An antibody Fv against an OmpA family protein

The most distinctive residue of this site is a glycine near the end of a helix. With no side chain of its own, it leaves the backbone exposed, so that large rings and hydrogen-bonding groups of a binder can come close. Around it lie an arginine, a tyrosine, a glutamate and small helical residues, and a loop carrying lysine and leucine borders the site. The target is an OmpA family protein from Alphaproteobacteria, and the sequence shown may be one domain of it. The binder is an antibody Fv, with heavy chain HC and light chain LC.

No laboratory measurement of binding enters this account; structures and effects alike are computed.

Target sequence: MRVGFDSGSAKLGPQASQQLKRIAEGMSKDEQLRLQLLAYAGGTSETASQARRLSLSRALAARSYLIGEGVRSTRIDVRALGNKSEGGPPDRIDIIITKR
Starting design: VH: EVQLVESGAEVKKPGASVKVSCKASGYTFTRYFIHWVRQAPGQRLEWMGWINPGTGYTKYSQKFQDRVTITRDTSASTAYMELSSLRSEDTAIYYCARSEREPSKGSYYLPFAALDYWGQGTLVTVSS VL: QSALTQPASVSGSPGQSITISCTGTSSDVGLLDFVSWFQQHPGKAPKLMLYDVSERPSGVSSRFSGSKSGNTASLTISGLQAEDEADYYCSSVTADADLVFGGGTKLTVL

Predicted structure:
């Protein structure tokens, strides 16, 4: 449930787009499902605000894609976490599917 | 060759409805959103909504959401826009336009805003 | 629904460069790279000149360039020609997948 990005970019690559499309298809099968998009960007403590801004741009790009594929906006929560990754690729979104 | 061909001009009375068609050719219909955009004489472009032809899902501008219905027929590669409860200020040219829904092979995704092909426009006149 | 802000008109002489601004918000122009520019001659449908802030479709002259800083996108036309006289619209996509257009800018080539 991880979507990757190129360093310094919020653009969705072909693999990212395919992953999001599959998630949207799964969401259409159960209206009780919700998404949390936990977005990260690489950076240092000196560039933390730039990293948070880039992570927000990534989350919003993914949100816009999911809405275009039929996921209602109220089912998508976004968190821009910047450079506060606890491990894994620094330039990514973690997608958490919950039921409510 | 990509084309979007719209239905002919319409003259309507206030309170009526109008349905404009947009027939697509030269590309895979379900790979592109269809948007409806109107322009009153001498006025700016106004976005009305889009349809995802693959799913049938629509999104409408808040201004039009109570009066507009966008549909499609995938077997005919045609989108439709119906505007109800017409008023004189609805007199405008109504355009359909497409935007990429799925990225080209090996390309980054280019959502929504790149309206690369437009219909010729349909004049709808609302007069008493 | 808010519109993007453009100047009502700009003018320039043949051979000059001009810039048209398009100001939105952080939720559209500022954080998303979904800005497009359209050229519209009288009686014609709009034509896409730029997308994704600065990308040119095939067949669009390199005289047309785009940029963004903060919440403002810009279209620059270099080497102005008489046929550039038209209305120009910017558009963006919001985080909710709505499109918004600017109010349009009339370019006059003197």
């Amino acid at each position: 449930m991880r979507v990757g990005f190129d360093s310094g970019s919020a653009k969705l690559g072909p693999q990212a787009s395919q992953q999001l499309k599959r998630i949207a298809e799964g969401m259409s099968k159960d209206e009780q499902l919700r998404l949390q998009l936990l977005a990260y960007a690489g950076g240092t403590s000196e560039t933390a605000s730039q990293a948070r801004r880039l992570s927000l741009s990534r989350a919003l790009a993914a949100r816009s894609y999911l809405i275009g594929e039929g996921v209602r906006s109220t089912r998508i929560d976004v968190r821009a976490l910047g450079n506060k990754s606890e491990g894994g690729p620094p330039d990514r979104i973690d997608i958490i599917i919950t039921k409510r | 060759e990509v084309q979007l061909v719209e239905s002919g001009a319409e003259v309507k009375k206030p309170g009526a409805s109008v349905k404009v068609s947009c027939k697509a050719s030269g590309y895979t219909f379900t790979r592109y959103f269809i948007h409806w955009v109107r322009q009153a004489p001498g006025q700016r472009l106004e976005w009305m909504g889009w349809i995802n032809p693959g799913t049938g899902y629509t999104k409408y501008s808040q201004k039009f959401q109570d009066r507009v219905t966008i549909t499609r027929d995938t077997s005919a590669s045609t989108a439709y826009m119906e505007l109800s409860s017409l008023r004189s200020e609805d007199t405008a040219i109504y355009y359909c336009a497409r935007s990429e829904r799925e990225p080209s092979k090996g390309s980054y995704y280019l959502p929504f805003a790149a309206l690369d092909y437009w219909g010729q426009g349909t004049l709808v006149t609302v007069s008493s | 629904q808010s519109a993007l802000t453009q100047p009502a008109s700009v003018s320039g002489s043949p051979g000059q460069s001009i810039t048209i601004s398009c100001t939105g918000t952080s939720s559209d122009v500022g954080l998303l790279d979904f800005v497009s520019w359209f050229q519209q001659h009288p009686g014609k449908a709009p034509k896409l000149m730029l997308y994704d802030v600065s990308e040119r479709p095939s067949g669009v002259s390199s005289r047309f360039s785009g940029s963004k800083s903060g919440n403002t996108a810009s279209l620059t036309i270099s080497g102005l020609q008489a046929e550039d006289e038209a209305d120009y619209y910017c558009s963006s996509v919001t985080a909710d997948a709505d499109l918004v257009f600017g109010g349009g800018t009339k370019l006059t080539v003197l």

Residues are numbered sequentially along each chain, not by an antibody scheme. In the starting model, HC Phe33, Trp50 and Phe112 packed against target Gly68, and HC Asn52 hydrogen-bonded to its backbone. HC Arg101 and Glu102 formed salt bridges with target Glu69 and Lys21. HC Tyr108 and Tyr109 covered the loop around target Leu12, while LC Leu31, Phe34 and Ala95 met target Leu60 and Ala61, and LC Asp96 paired with target Arg63. Each candidate below was compared with the running best, at first the starting design.

The first candidate carried two replacements in CDR-H3, HC Pro103Ser and HC Tyr109Val. Pro103 only grazed target Ser17; Tyr109 shared a backbone-to-backbone hydrogen bond with target Leu12 and packed on Leu12 and Tyr65. The score showed essentially no change, and the starting design was kept. Val109 held the backbone bond and the Tyr65 contact but not the packing on Leu12, Ser103 made no lasting contact, and HC Phe112 lost its packing on Ser64 and Gly68. The contacts do not explain why these losses cost so little.

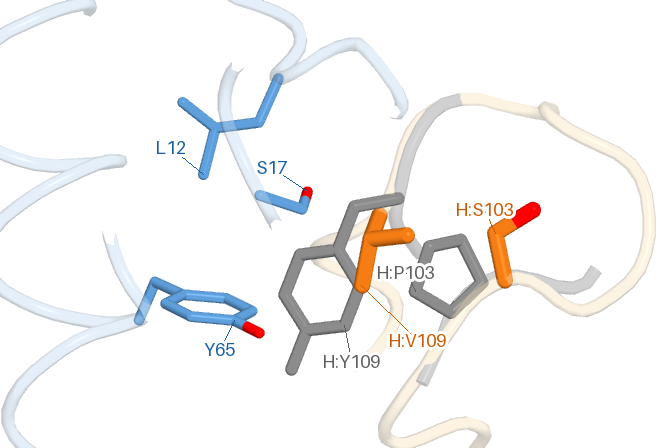
Close-up of HC Tyr109Val and HC Pro103Ser near target Leu12, Ser17 and Tyr65, with the old side chains gray, the new ones orange and the target's residues blue. Throughout, dashed lines are the polar contacts of just the one model drawn; the description keeps to bonds found in a majority of the models.

The next candidate combined HC Glu102Leu with HC Ser107Gly, also in CDR-H3. Glu102 formed the salt bridge with target Lys21, and Ser107 lightly touched Gly13 and Pro14. Predicted binding was about as strong as before, so neither replacement was carried forward. Leu102 packed on Lys21, and Gly107 kept the light contacts. Packing against the carbon chain of the lysine may have made up for the lost charge pair.

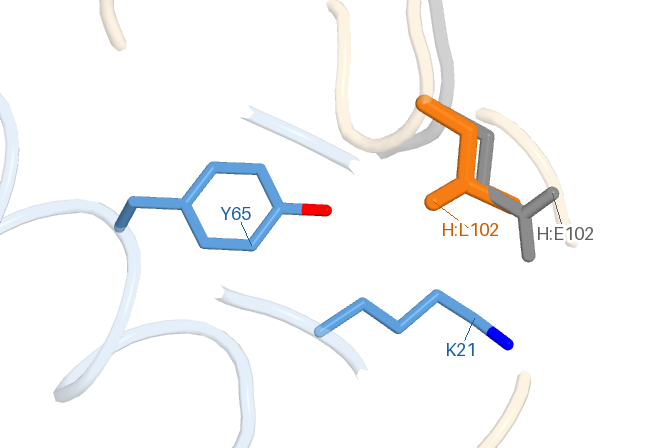
Close-up of HC Glu102Leu near target Lys21 and Tyr65.

Three replacements came next: HC Tyr109Thr, LC Phe34Tyr in CDR-L1 and LC Ala95Gly in CDR-L3. Tyr109 had its contacts with target Leu12 and Tyr65, Phe34 packed on Ala61, and Ala95 packed on Leu60 while its backbone bonded to Arg63. This candidate was superior by the score, and all three replacements entered the running best. Thr109 had no steady contact, whereas Tyr34 hydrogen-bonded to the backbone of Ala10 and Leu12 and packed on Lys11 and Ala61. Gly95 kept the backbone bond to Arg63. Nearby, HC Pro111 now packed on Tyr65, LC Leu31 on Ala61, and the backbone of LC Thr94 bonded to Ser64. The hydroxyl that tyrosine has and phenylalanine lacks may have helped, but no single replacement was isolated.

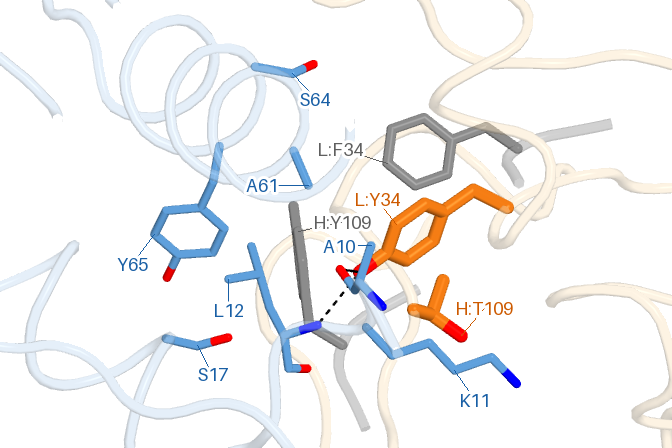
Close-up of LC Phe34Tyr and HC Tyr109Thr near target Ala10, Lys11, Leu12, Ser17, Ala61, Ser64 and Tyr65.

HC Arg101Leu was then paired with LC Thr94Asn. Arg101, in CDR-H3, held the salt bridge with target Glu69, though it also sat near the like charge of Lys21; Thr94 contributed its backbone bond to Ser64. The pair was computed to be unfavorable, and the running best stood. Leu101 only brushed Tyr65 and Glu69, while Asn94 kept the backbone bond. Leucine cannot pair with the charge of Glu69, which probably contributed.

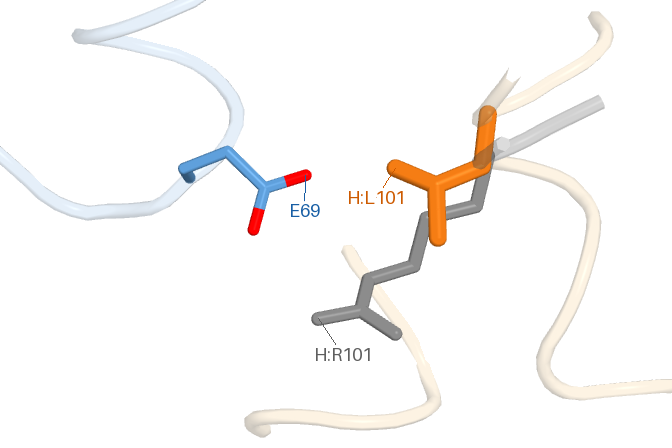
Close-up of HC Arg101Leu near target Glu69.

Another candidate joined HC Pro111Ile to LC Val93Leu. Pro111 packed on target Tyr65, and Val93, in CDR-L3, made slight contact with Ser64. Predicted binding was weaker, and neither replacement was kept. Ile111 had no steady contact. Leu93 did pack on Ser64, and HC Thr109 gained a backbone-to-backbone bond with Leu12 and a hydrogen bond to Ser17. The lost apolar contact with Tyr65 may have outweighed these gains.

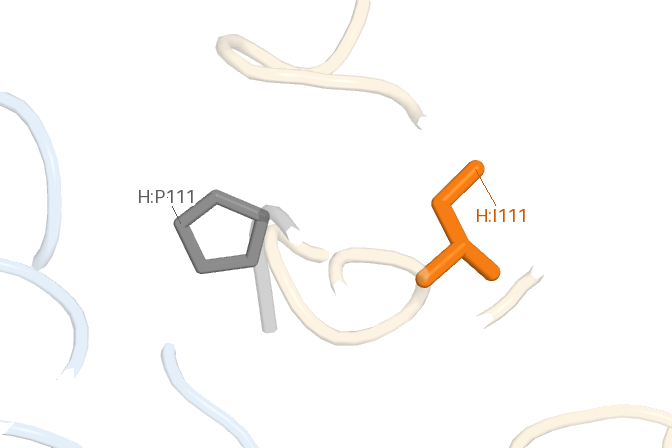
Close-up of HC Pro111Ile, with the old binder laid onto the new pose and no target residue close enough to be drawn.

HC Phe112Tyr, LC Val93Pro and LC Asp96Gln were tried together. Phe112 packed on target Ser64, Val93 lay at its edge, and Asp96 held the salt bridge with Arg63. The candidate was inferior by a wide margin, leaving the running best in place. Tyr112 still packed on Ser64 and added hydrogen bonds to its side chain and backbone. Pro93 had no steady contact, however, and Gln96 only grazed Arg63. LC Leu31 and Tyr34 exchanged or lost some contacts as well. Neutral glutamine cannot form the salt bridge and put little in its place, which may be part of the cost.

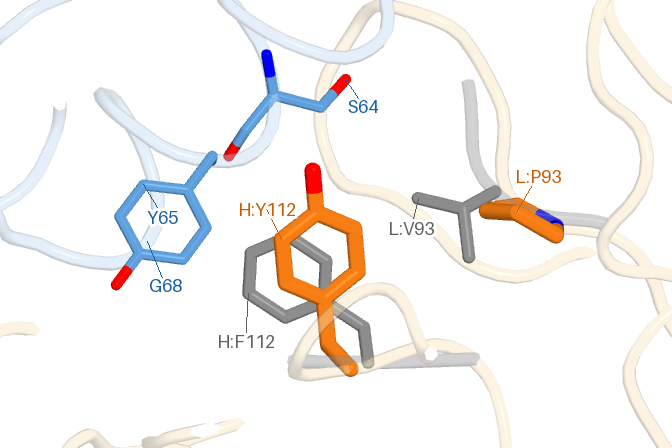
Close-up of HC Phe112Tyr and LC Val93Pro near target Ser64, Tyr65 and Gly68.

HC Tyr57Leu, in CDR-H2, was combined with LC Gly95Asn. Tyr57 packed on target Gly70, and the backbone of Gly95 bonded to Arg63. The result was computed to be unfavorable, and both positions stayed as they were. Leu57 still packed on Gly70, and Asn95 kept the backbone bond while packing on Leu60. HC Lys59 gained packing on Ile67, but LC Leu31 lost its contacts with Leu60 and Ala61. Polar asparagine may be a poor stand-in for leucine against Leu60.

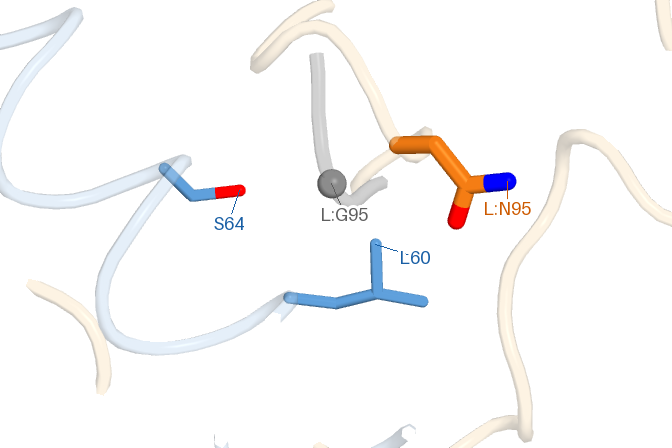
Close-up of LC Gly95Asn near target Leu60 and Ser64.

Two glutamates were introduced in the next candidate, LC Tyr34Glu and LC Asp96Glu. Tyr34 made its hydrogen bonds to the backbone of target Ala10 and Leu12 and packed on Lys11 and Ala61; Asp96 paired with Arg63. Binding was predicted to be weaker, so the tyrosine and aspartate remained. Glu96 kept the salt bridge and added a hydrogen bond to Ser73, but Glu34 hardly reached Ala61. HC Pro111 and LC Leu31 lost packing on Tyr65 and Ala61, while HC Thr109 gained a backbone bond with Leu12. The loss of the large aromatic ring at position 34 is a likely contributor.

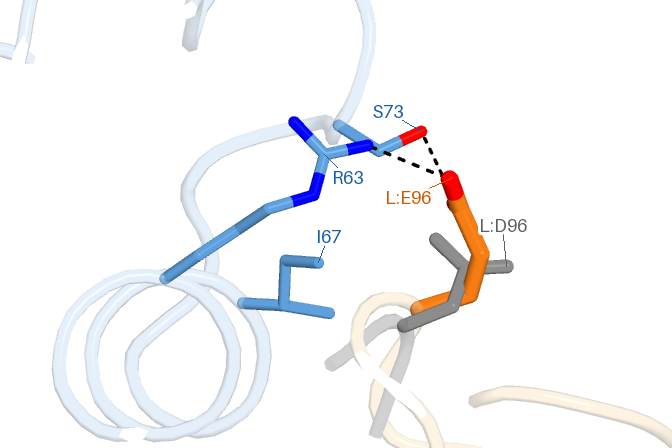
Close-up of LC Asp96Glu near target Arg63, Ile67 and Ser73.

HC Glu102Leu returned, this time with LC Gly30Leu in CDR-L1. Glu102 formed its salt bridge with target Lys21, and Gly30 had no steady target contact. The score now favored the candidate, and both replacements joined the running best. Leu102 packed on Lys21 as before, and Leu30 made no steady contact. The contacts do not show where the gain arose, nor which replacement brought it.

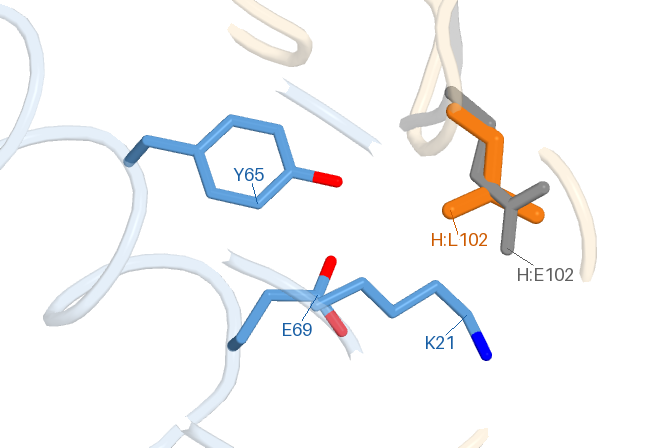
Close-up of HC Glu102Leu near target Lys21, Tyr65 and Glu69.

HC Tyr108Ile was next paired with LC Gly95Leu. Tyr108, in CDR-H3, packed on target Leu12, Gly13 and Pro14, and Gly95 bonded to Arg63 through its backbone. Predicted binding was much weaker, and the running best was unchanged. Ile108 lost every steady contact. Leu95 packed on Leu60, with backbone bonds to Arg63 and Ser64, and LC Glu55 gained a salt bridge with Lys11, though LC Ala97 lost its backbone bond to Ser64. Isoleucine, smaller and not aromatic, probably could not cover the loop as tyrosine did.

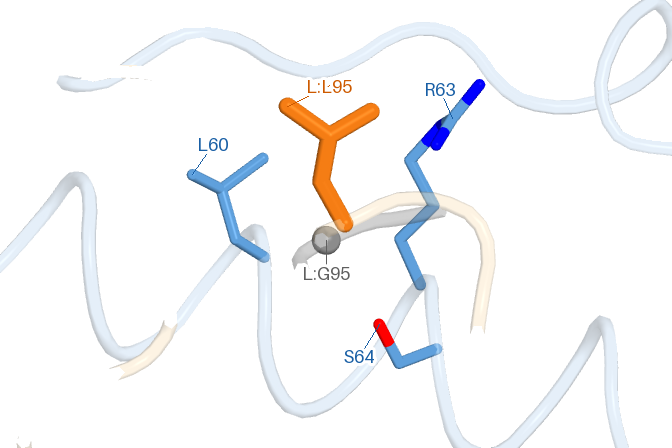
Close-up of LC Gly95Leu near target Leu60, Arg63 and Ser64.

A further candidate held HC Pro103Asp and HC Phe112Tyr. Pro103 now packed on target Ser17, and Phe112 on Ser64 and Gly68. Together the replacements were inferior by the score and were set aside. Neither new side chain had a steady contact, and LC Ala97 again lost its backbone bond to Ser64. The lost contacts fit the result, but Tyr112 had kept its packing in the earlier unfavorable candidate, so they give no general reason against tyrosine here.

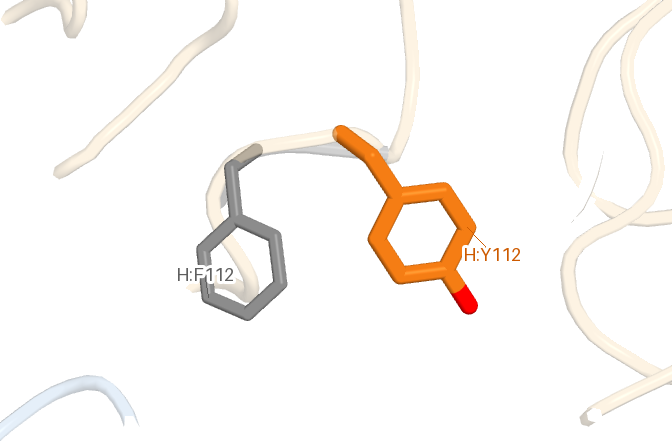
Close-up of HC Phe112Tyr, with the old binder laid onto the new pose and no target residue close enough to be drawn.

LC Asp33Thr and LC Gly95Glu followed. Asp33, in CDR-L1, packed on target Lys11, and Gly95 supplied its backbone bond to Arg63. The pair was computed to be strongly unfavorable, and neither was adopted. Thr33 made no steady contact, while Glu95 kept the backbone bond and packed on Leu60. LC Leu30 reached Ala61, but Leu31 lost Leu60 and Ala61, and Tyr34 lost its bond to the backbone of Leu12. Uncharged threonine also gives up aspartate's attraction to Lys11, a possible part of the penalty.

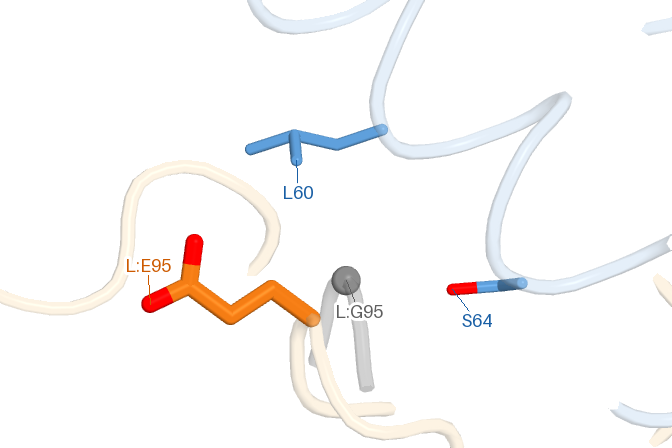
Close-up of LC Gly95Glu near target Leu60 and Ser64.

HC Ser107Ala was then tested with LC Leu31Thr. Ser107 lightly touched target Pro14, whereas Leu31 packed on Leu60 and Ala61. The candidate came out inferior, and the running best was retained. Ala107 made only light contacts with Leu12, Gly13 and Pro14, and Thr31 only light ones with Ser57, Leu60 and Ala61. LC Gly95 and Ala97 gained contacts with Ser64. Threonine is smaller and more polar than leucine, which probably suits this apolar patch less well.

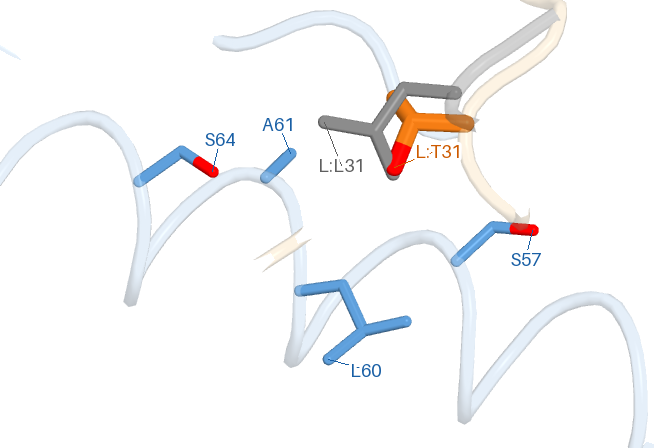
Close-up of LC Leu31Thr near target Ser57, Leu60, Ala61 and Ser64.

The next two replacements were HC Thr55Ile in CDR-H2 and LC Asp96Met. Thr55 had no steady target contact, and Asp96 held the salt bridge with target Arg63. Predicted binding was stronger, and both changes were carried forward. Ile55 lightly touched Glu69 and Gly70, and Met96 packed on Arg63 and Ser73. HC Trp50 also packed on Ile67, HC Tyr108 hydrogen-bonded to Asp6, and LC Ala97 packed on Ser64. Methionine's long apolar side chain may have replaced the charge pair with packing, though its share of the gain is unknown.

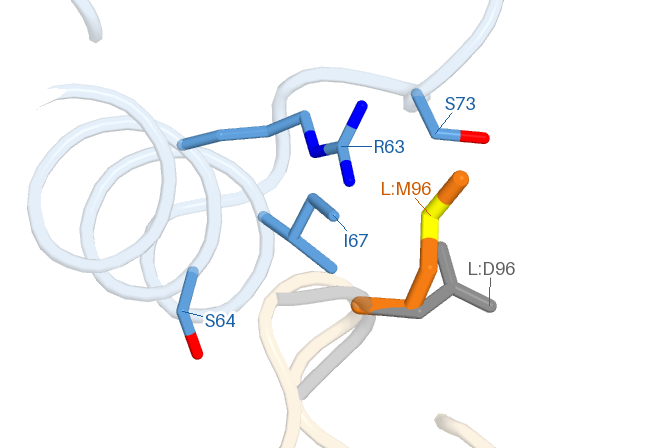
Close-up of LC Asp96Met near target Arg63, Ser64, Ile67 and Ser73.

LC Met96Asp restored the original residue, alongside HC Phe112His. Met96 packed on target Arg63 and Ser73, and Phe112 on Ser64 and Gly68. The score barely distinguished this candidate from the running best, which was kept. Asp96 regained its salt bridge, and His112 packed on and hydrogen-bonded to Ser64 but lost Gly68. HC Lys59 lost Ile67, and LC Ala97 its backbone bond to Ser64. Packing and charge pairing may serve about equally well at Arg63, although the histidine clouds that reading.

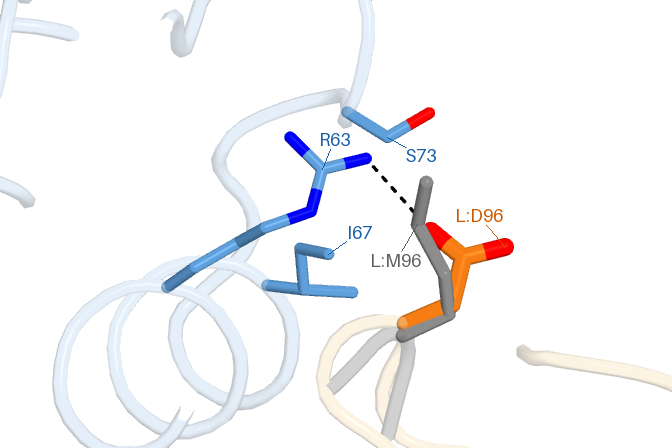
Close-up of LC Met96Asp near target Arg63, Ile67 and Ser73.

Three replacements were combined next: HC Arg101Gly, HC Leu102Glu and LC Gly95Ala. Arg101 paired with target Glu69, Leu102 packed on Lys21 and Tyr65, and Gly95 made its backbone bond to Arg63. Binding was predicted to be far weaker, and none was retained. Gly101 only brushed Glu69, Glu102 recovered the salt bridge with Lys21, and Ala95 packed on Leu60 without the backbone bond. HC Trp50 and Tyr57 lost Ile67, and LC Met96 lost Arg63. Glycine has no side chain to pair with Glu69, a likely part of the loss.

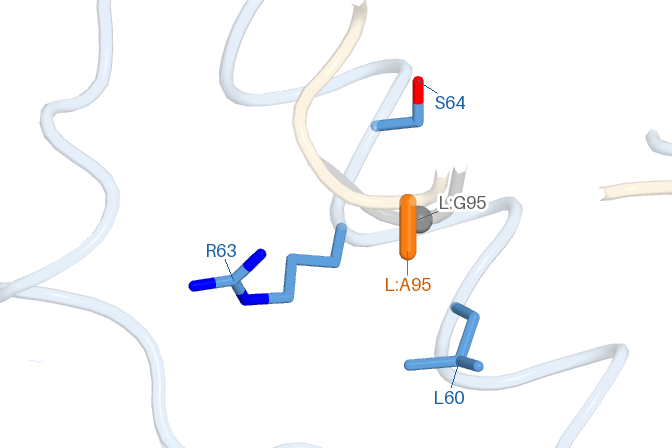
Close-up of LC Gly95Ala near target Leu60, Arg63 and Ser64.

HC Tyr57Trp, LC Thr94Asn and LC Gly95Ser formed the following candidate. Tyr57 packed on target Ile67 and Gly70, and the backbones of Thr94 and Gly95 bonded to Ser64 and Arg63. The set was computed to be unfavorable, and the running best stood. Trp57 hydrogen-bonded to the backbone of Ile67 and packed on Gly70 and Arg72, and Ser95 kept its backbone bond. Asn94 lost its own, HC Tyr108 lost Asp6, and LC Met96 lost Arg63. These losses may have outweighed what the larger ring gained.

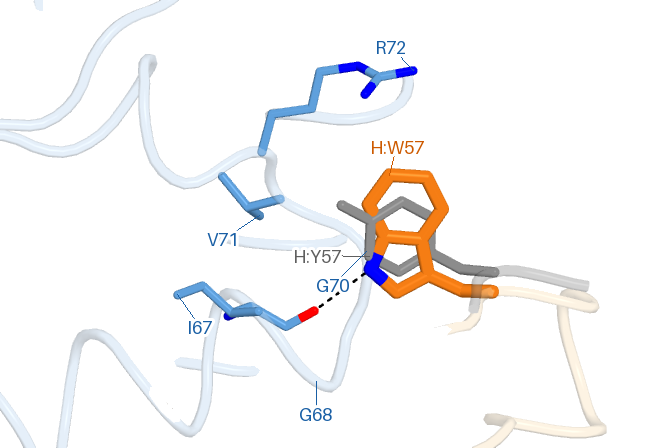
Close-up of HC Tyr57Trp near target Ile67, Gly68, Gly70, Val71 and Arg72.

HC Asn52Asp and HC Pro111Ala came together. Asn52, in CDR-H2, hydrogen-bonded to the backbone of target Gly68, and Pro111 packed on Tyr65. The score was very much worse, and both original residues stayed. The model could not place this variant reliably on the target, so its contacts cannot explain the result.

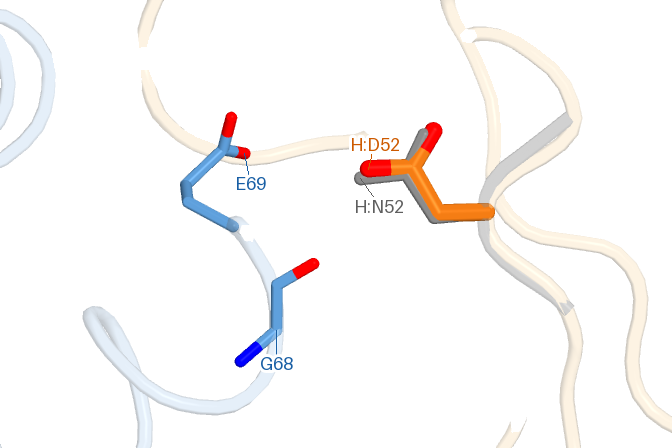
Close-up of HC Asn52Asp near target Gly68 and Glu69, with the variant laid onto the earlier design's pose.

The overall best was therefore the candidate that introduced HC Thr55Ile and LC Asp96Met. It also carried HC Glu102Leu and Tyr109Thr, and LC Gly30Leu, Phe34Tyr and Ala95Gly. Its predicted binding was far stronger than that of the starting design, and its modelled interface was confident.

Final design: VH: EVQLVESGAEVKKPGASVKVSCKASGYTFTRYFIHWVRQAPGQRLEWMGWINPGIGYTKYSQKFQDRVTITRDTSASTAYMELSSLRSEDTAIYYCARSERLPSKGSYTLPFAALDYWGQGTLVTVSS VL: QSALTQPASVSGSPGQSITISCTGTSSDVLLLDYVSWFQQHPGKAPKLMLYDVSERPSGVSSRFSGSKSGNTASLTISGLQAEDEADYYCSSVTGMADLVFGGGTKLTVL

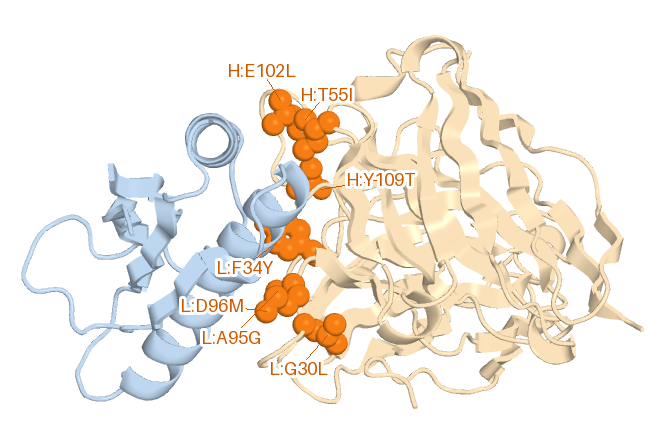
The whole final complex, with the target pale blue, the binder pale orange and the side chains that differ from the start shown as orange spheres.

For this target, the predictions favored a heavy chain that sets aromatic rings around Gly68, with Phe33, Trp50 and Phe112, and an asparagine at position 52 to bond to its backbone. Tyr57 and Tyr108 were best left as tyrosines, and Pro111 as proline beside Tyr65. Arg101 appeared valuable opposite Glu69, since both candidates without it fell behind. Position 102 accepted leucine, which packed on Lys21, and position 109 needed no aromatic ring.

On the light chain, the predictions favored an apolar leucine at position 31 against Leu60 and Ala61, an aspartate at 33 near Lys11, and a tyrosine at 34 that both packed and hydrogen-bonded. Position 95 was best kept as glycine: asparagine, leucine, glutamate, alanine and serine all appeared in weaker candidates, even though most kept the backbone bond to Arg63. At position 96, methionine or aspartate could meet Arg63, while glutamine and glutamate came in weaker company.

The changes to avoid were those that removed the charge at HC 101, shrank the ring at HC 108 or put a small polar residue at LC 31. Almost all of these lessons rest on replacements made together, so each is a computed tendency and not a proven effect of one residue.